# Shaping a nanobody against a Streptomyces DUF4351 protein

The starting design is a 118-residue nanobody that sits against a helical surface of a DUF4351 domain-containing protein from Streptomyces.

Target sequence, possibly a single domain of the protein: MAVGTYFPGRGTIVEESYLKGKEEGQAVERALSVLRVLDARQIDTTDAVRARITGCTDLDTLERWFSRALTAGEADDLFVDE

Starting nanobody: QVQLQESGGGLVQAGGSLRLSCAASGYTDSIEYTGWYRQAPGKEREFVAAIASYGSTGYADSVKGRFTISRDNAKNTVYLQMNSLKPEDTAVYYCAAFVYSGTYRQYWGQGTQVTVSS

Predicted starting complex, target first:
Amino acid sequence: MAVGTYFPGRGTIVEESYLKGKEEGQAVERALSVLRVLDARQIDTTDAVRARITGCTDLDTLERWFSRALTAGEADDLFVDE
Amino acid sequence: QVQLQESGGGLVQAGGSLRLSCAASGYTDSIEYTGWYRQAPGKEREFVAAIASYGSTGYADSVKGRFTISRDNAKNTVYLQMNSLKPEDTAVYYCAAFVYSGTYRQYWGQGTQVTVSS
């Protein structure tokens, strides 16, 4: 008797868990990129600033912080109006 | 370990467009972000635009809305599309790659001249 193959369907708990794990991995990579821009530009960061950046899981926020890090004069410039 | 070759500069009339290219070779998988910078005579080098390996972009205020940075991963090439050019955009444009592999290193191209006449 043929055995069926299990596949995650759209919207299943398995698909949702896979997509969440992928998004969390992207957030870690983007947070590191923000910190690396600040470090390359010799902008000092406190432990609180670094924790805020590494703790963020929202990809849109991290992309905005990357863009701001490219021209920031100080670390708090990333967080203007946030 | 990263070599950069800029191209696409030249003379253009105000209001015109140019597209700059920055072809990268060597250990390109370790590039964190690639940027365009420019330097006019008698002025300090200034940031223009950058693109992260993950696709996030950033622009200097002076070029926002007129310039677009993009990347073709298959060709390891970063582009700067420059529209609505102004005489104040006249400068030597440099491509730079920022690499992290335990330490930060910066690799720069030789620059390409952009001249915008009125």

Residues are numbered sequentially along each chain, not by an antibody scheme. Structures and changes in binding all come from computational prediction, with nothing measured in the lab.

In CDR1, the nanobody's Glu32 forms a salt bridge with target Arg36 and a hydrogen bond with target Ser33, while its Tyr33 lies against the target's hydrophobic Val37, Phe66 and Leu70. Framework Phe47 covers target Leu70 and Thr71. In CDR2, Ala50 meets target Leu70, Ala52 meets Phe66, Tyr54 reaches Glu29, and Ser56 rests on Glu63 and Phe66. CDR3 sets Tyr100 against target Arg36 and Tyr104 against target Ala40.

Each trial adds mutations to the template, the best design up to that point. Mutations always refer to the nanobody.

## Around target Arg36 and Phe66

Trial 1 introduces Glu32Leu + Ala52Thr, and predicted binding trails that of the template by a wide margin. No reliable pose emerges, so only the old contacts offer clues. Leucine cannot reproduce the salt bridge to target Arg36 or the hydrogen bond to Ser33, and threonine adds a branched side chain where a lone methyl group met target Phe66. Either could be responsible.

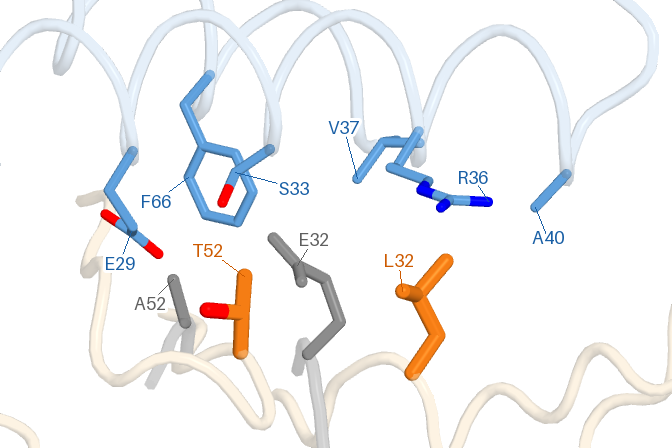
Glu32Leu + Ala52Thr near target Ser33, Arg36 and Phe66, with old side chains in gray, new ones in orange and target residues in blue. Here and below, any dashes link polar atoms that lie close in one sampled model; the text follows the consensus of the predictions, so the two can differ.

In trial 2, the computed effect of Asp29Ser + Glu32Asp on binding is favorable. Position 29 has no consistent contact with the target as either residue. Asp32, a carbon shorter than glutamate, keeps the salt bridge to target Arg36 but gives up the hydrogen bond to Ser33 and the packing against both. The contacts do not explain the gain, though they suggest the charge pair matters more than what was lost. Both mutations enter the template.

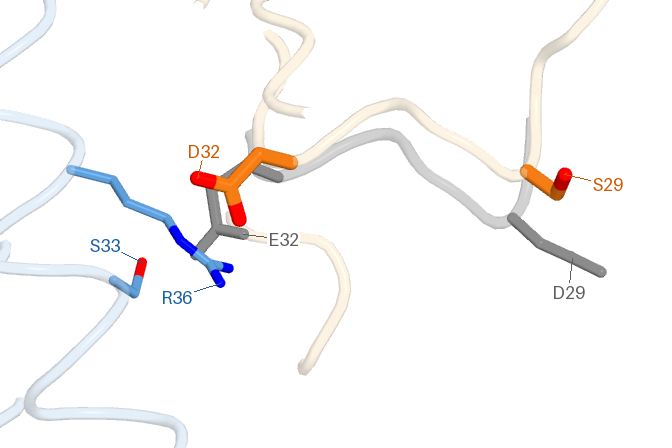
Asp29Ser + Glu32Asp, shown with target Ser33 and Arg36.

Carrying Ser56Ala + Tyr100Trp, the nanobody of trial 3 is predicted to bind more strongly than the template. The partners stay the same: Ala56 lies against target Glu63 and Phe66, and Trp100 against target Arg36. A methyl group may suit the phenylalanine ring better than a hydroxyl does, and the broad indole offers arginine more surface to lie on. The credit cannot be divided, and both are carried forward.

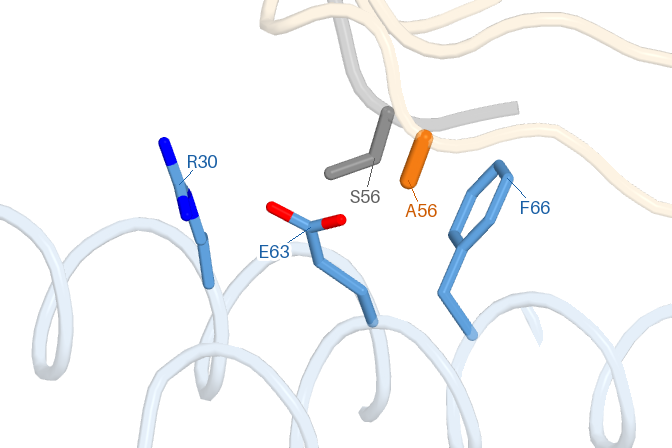
Ser56Ala beside target Arg30, Glu63 and Phe66.

Trial 4 evaluates Ala52Thr + Trp100Tyr, and the prediction is strongly unfavorable. The model cannot place this variant with confidence. In the template, Ala52 touches target Phe66 and Trp100 touches Arg36. Earlier designs docked with tyrosine at 100, so suspicion falls more on Thr52, which may be too bulky beside the target's ring.

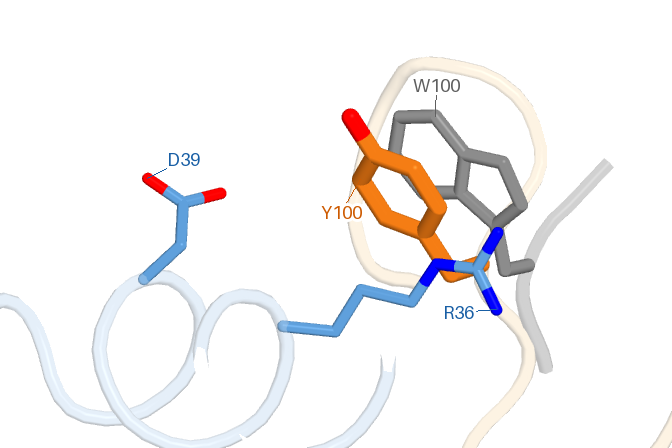
Trp100Tyr near target Arg36 and Asp39, with the variant laid onto the template's pose.

## CDR2 and the CDR3 edge

For Tyr54Asn + Gly58Gln, in trial 5, predicted binding falls far short of the template's, with no dependable pose. By now Tyr54 rests against target Arg30 and Ser33 and hydrogen-bonds to the serine, a reach that asparagine probably lacks. Gly58 only grazes target Ser67 and Leu70, but a glutamine there could crowd the helix or alter the nanobody's backbone.

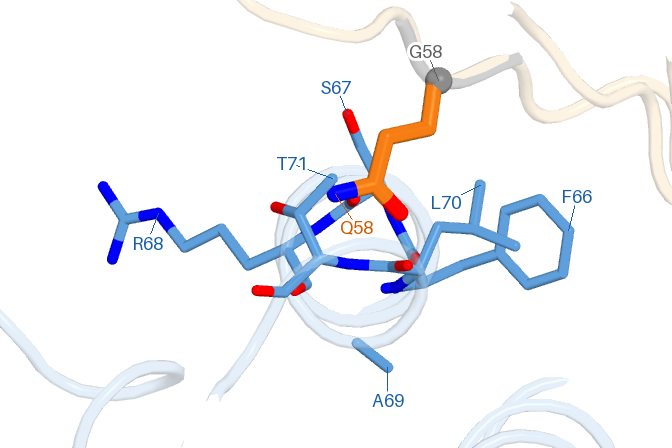
Gly58Gln near target Phe66, Ser67 and Leu70, with the variant superimposed on the template's pose.

The modelled effect of Ala52Val + Tyr104Asn in trial 6 is severely detrimental. Again the complex is too uncertain to read. Valine, like threonine, branches close to the backbone and may not fit against target Phe66. Asparagine meanwhile removes the ring that Tyr104 laid across target Arg36 and Ala40.

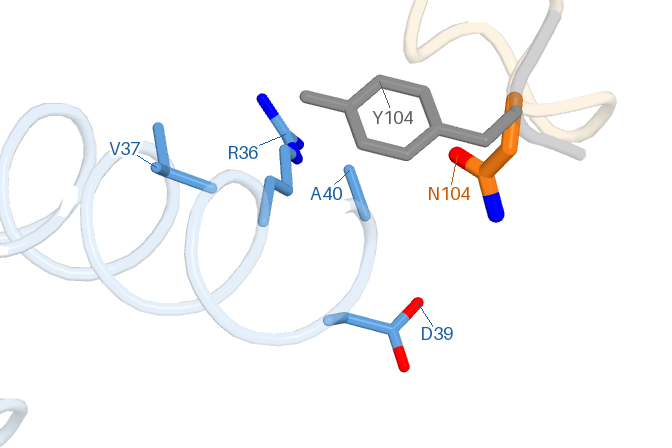
Tyr104Asn near target Arg36, Asp39 and Ala40, with the variant placed in the template's pose.

With Tyr54Leu + Tyr104Ile, trial 7 is expected to give a much weaker binder than the template. It has no credible docking arrangement. Both replacements are hydrophobic, but neither has the length or flat face of the tyrosines that met target Arg30 and Ser33 at one site, and Arg36 and Ala40 at the other. Greasiness alone seems insufficient at one or both.

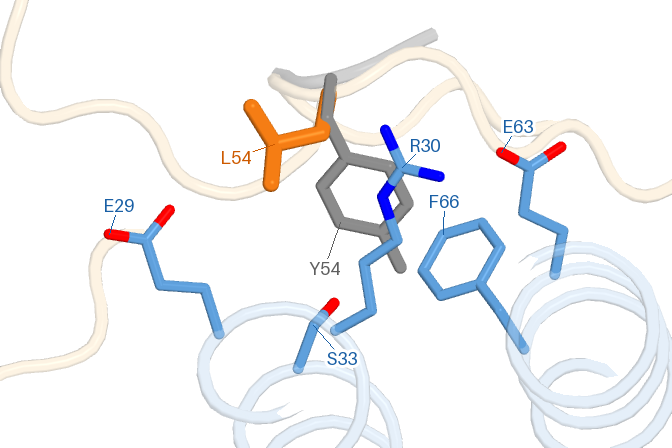
Tyr54Leu near target Arg30, Ser33 and Phe66, with the variant overlaid on the template's pose.

Trial 8 tests Tyr104Arg + Gln106Arg, and the computed verdict is favorable. Arg104 leaves target Arg36 and stays against Ala40, while adding a salt bridge to target Asp39 and a hydrogen bond to that residue's backbone. Gln106 had no lasting contact, whereas Arg106 hydrogen-bonds to the backbone of target Ala40. Long side chains with hydrogen-bond donors at their tips plausibly suit this acid and the nearby backbone oxygens. Both arginines join the template.

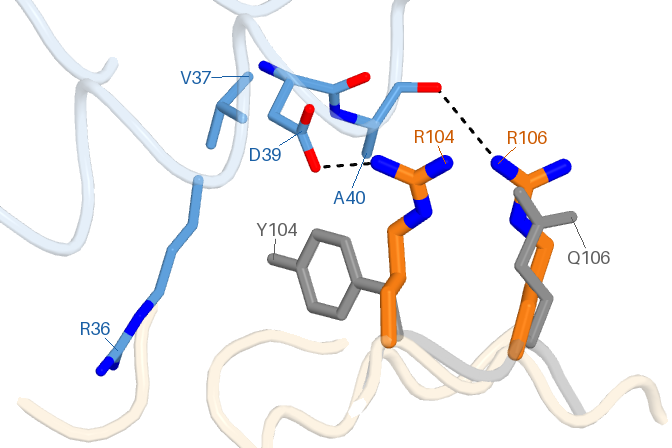
Tyr104Arg + Gln106Arg alongside target Arg36, Asp39 and Ala40.

## The face around target Ser33, Phe66 and Ser67

In trial 9, predicted binding by the Tyr33Leu + Ala52Ser variant lags far behind the template's. No trustworthy pose remains. Nanobody Tyr33 spanned target Val37 and Phe66, which the shorter leucine may be unable to do, and Ser52 would bring a hydroxyl up to the same phenylalanine. Both mutations alter the cover over this hydrophobic patch, so their effects cannot be separated.

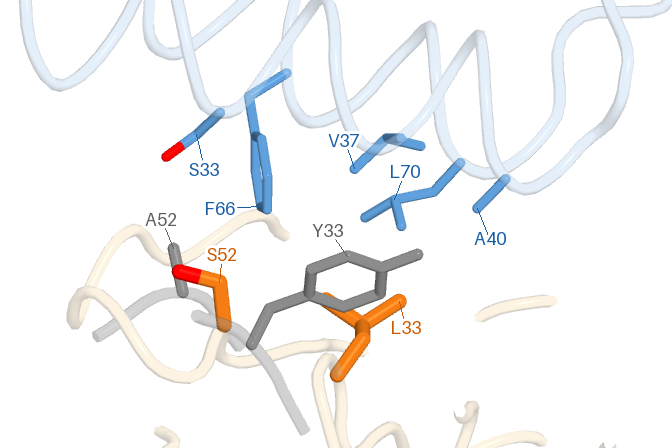
Tyr33Leu + Ala52Ser near target Val37, Phe66 and Leu70.

The predicted effect of Tyr54Phe + Tyr59Lys, trial 10, is about neutral. Phe54 loses the hydrogen bond to target Ser33, but still lies against Arg30 and Ser33 and now also meets Glu63 and Phe66. The nanobody's Asp32 picks up a hydrogen bond to Ser33. Position 59 stays peripheral: tyrosine brushed target Ser67 and Thr71, and lysine brushes only Thr71. The ring at 54 appears to matter more than its hydroxyl. The template is unchanged.

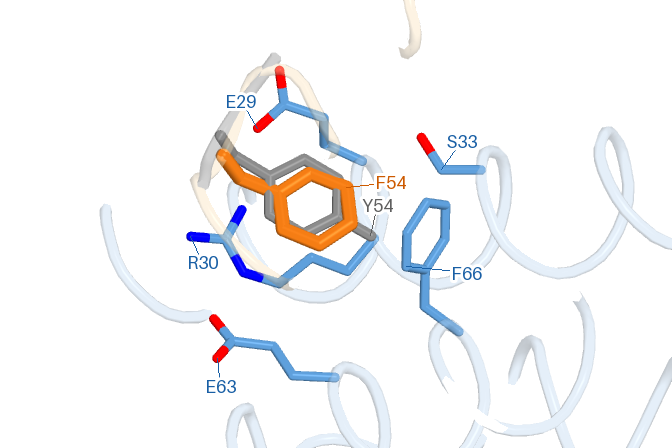
Tyr54Phe among target Arg30, Ser33, Glu63 and Phe66.

Carrying Tyr54Ile + Arg104Trp, the trial 11 nanobody is probably a far weaker binder than the template, going by a prediction that finds no settled pose. Isoleucine removes the ring beside target Arg30 and Ser33, and tryptophan cannot form a salt bridge with target Asp39. An aromatic residue served at 104 in earlier designs, which hints that position 54 contributes to the loss, though tryptophan's bulk could too.

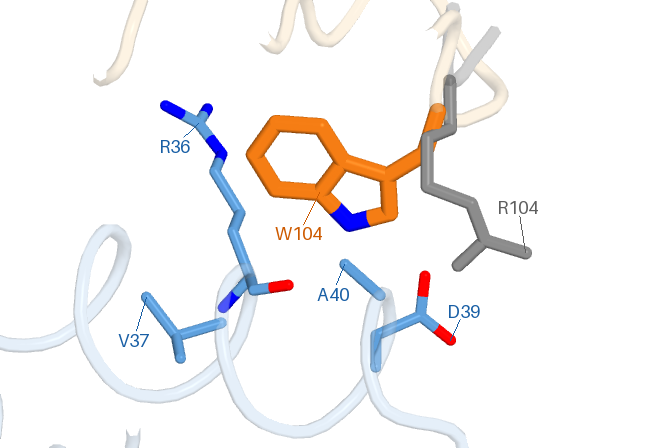
Arg104Trp near target Asp39 and Ala40, with the variant laid onto the template's pose.

Trial 12 examines Thr57Ser + Gly58Ala, and the computed call is heavily unfavorable. Small as these changes are, the pose becomes uncertain. Thr57 hydrogen-bonds to target Ser67 through a backbone contact, which serine could in principle preserve. As in trial 5, Gly58 gains a side chain near target Ser67 and Leu70, so this stretch may need glycine's small size or flexibility.

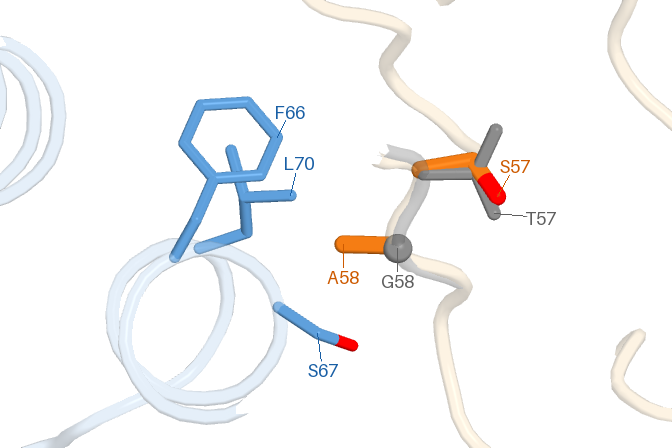
Thr57Ser + Gly58Ala near target Phe66, Ser67 and Leu70, with the variant set in the template's pose.

With Ala56Pro + Phe98Tyr in trial 13, predicted binding is far below the template's. This variant has a readable pose. Pro56 adds target Arg30 to its contacts with Glu63 and Phe66, and Tyr98 settles against target Ala40, which phenylalanine only skimmed.

The neighbors shift, however. Nanobody Tyr33 leaves target Phe66 and gains Ala40, while Tyr54 trades its Arg30 contact and Ser33 hydrogen bond for contact with Glu29. Thr57 gains a backbone hydrogen bond to target Glu63. The new contacts apparently do not make up for the displaced aromatic rings.

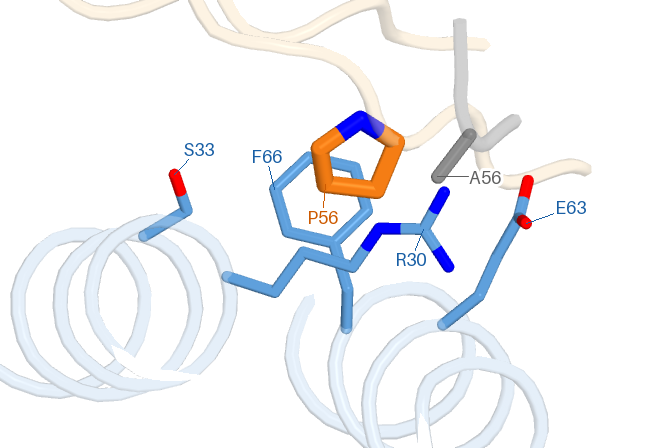
Ala56Pro beside target Arg30, Ser33, Glu63 and Phe66.

In trial 14, Tyr33Ala + Ala56Val has a sharply detrimental effect on modelled binding. The variant cannot be docked convincingly. Alanine strips away the ring that covered target Val37 and Phe66, while valine adds bulk against target Glu63 and Phe66. A gap at one spot or crowding at the other could explain the result.

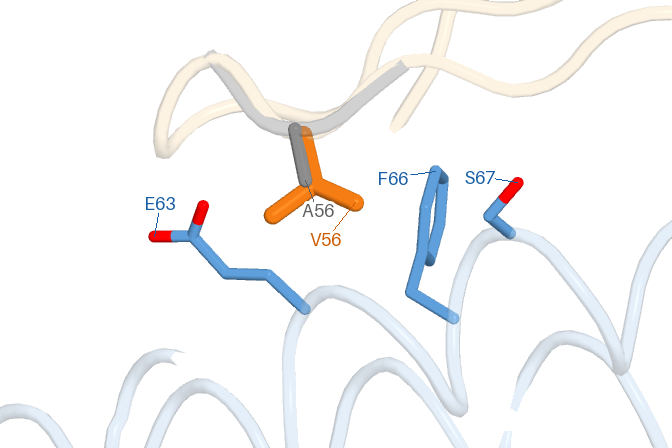
Ala56Val near target Glu63, Phe66 and Ser67, with the variant superimposed on the template's pose.

## Target Arg36 and Asp39

Bearing Asp32Leu + Trp100Tyr, the nanobody of trial 15 is predicted to bind much more weakly than the template. Leu32 touches target Arg36 but cannot pair with its charge. Tyr100 also stays on Arg36, without the contact with Ala40 that Trp100 makes in the current template. Elsewhere, nanobody Tyr33 moves from target Phe66 to Leu70, and Arg106 loses its hydrogen bond to the Ala40 backbone. Merely touching Arg36 seems a poor substitute for a salt bridge and a broad ring.

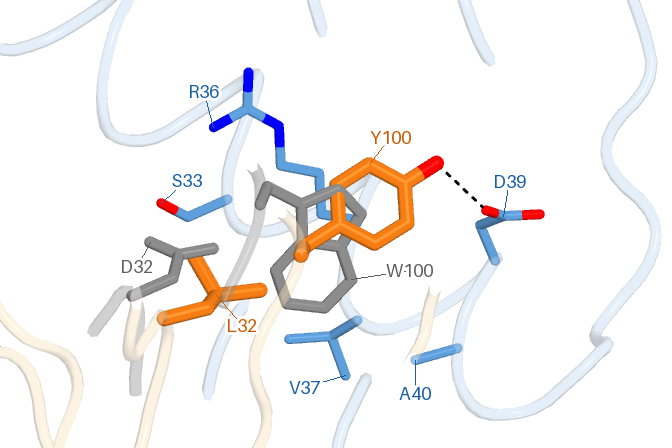
Asp32Leu + Trp100Tyr near target Ser33, Arg36 and Ala40.

Trial 16 assesses Asp32Ser + Arg104Lys, and the predicted outcome is very unfavorable. Ser32 makes only glancing contact with target Arg36 and Ala40, with no salt bridge. Lys104 retains a positive charge yet has no stable partner, perhaps because it lacks arginine's broad hydrogen-bonding tip. Nanobody Thr57 also loses its backbone hydrogen bond to target Ser67, while Tyr33 gains target Leu70 and Tyr54 gains Glu29. With the charge pairs at both Arg36 and Asp39 gone, neither mutation can be blamed alone.

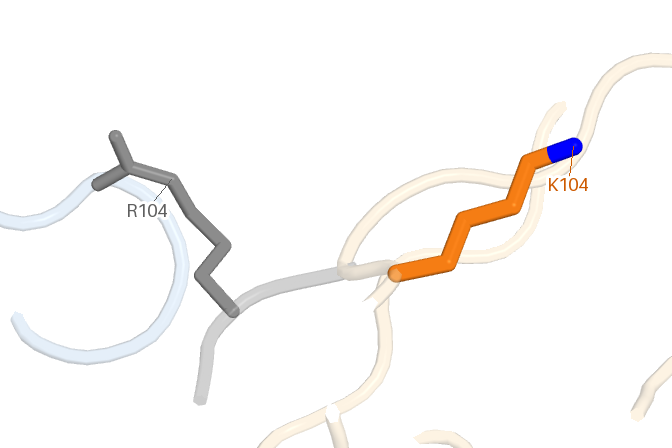
Arg104Lys, with the template laid onto the variant's pose and no target residue close enough to draw.

## What this target asks of a binder

The best design overall comes from trial 8 and carries Asp29Ser + Glu32Asp + Ser56Ala + Tyr100Trp + Tyr104Arg + Gln106Arg. Its interface is modelled with confidence, and its predicted binding is far better than that of the starting design.

Final nanobody: QVQLQESGGGLVQAGGSLRLSCAASGYTSSIDYTGWYRQAPGKEREFVAAIASYGATGYADSVKGRFTISRDNAKNTVYLQMNSLKPEDTAVYYCAAFVWSGTRRRYWGQGTQVTVSS

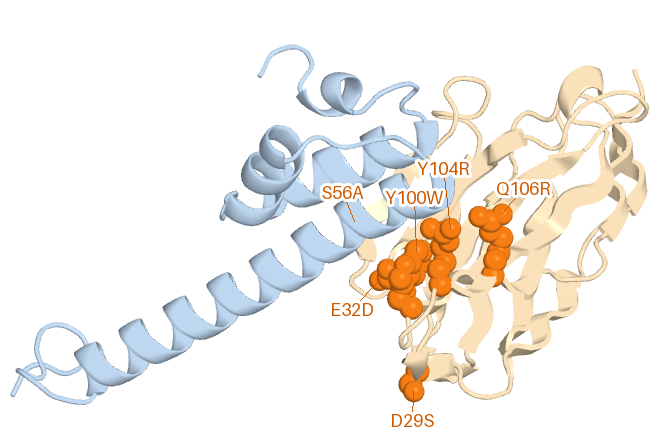
The final complex, with the target in pale blue, the nanobody in pale orange and the side chains that differ from the start as orange spheres.

The predictions favor complementary charges along one target helix. Target Arg36 is best served by an acid at nanobody position 32, with Trp100 lying against it and Ala40. Arginines at 104 and 106 engage target Asp39 and the backbone of Asp39 and Ala40.

Over the hydrophobic patch, they favor rings combined with small side chains. Nanobody Tyr33 covers target Val37 and Phe66, Phe47 and Ala50 cover Leu70, and Ala52 and Ala56 sit against Phe66. Tyrosine or phenylalanine at 54 meets target Arg30 and Ser33, while Thr57 makes a backbone hydrogen bond to Ser67 next to the compact Gly58.

Because mutations came in pairs, the warnings are inferences. The predictions argue against removing the acid at 32, losing the rings at 33 or 54, enlarging Ala52 or Gly58, placing proline or valine at 56, and assuming that lysine can stand in for Arg104.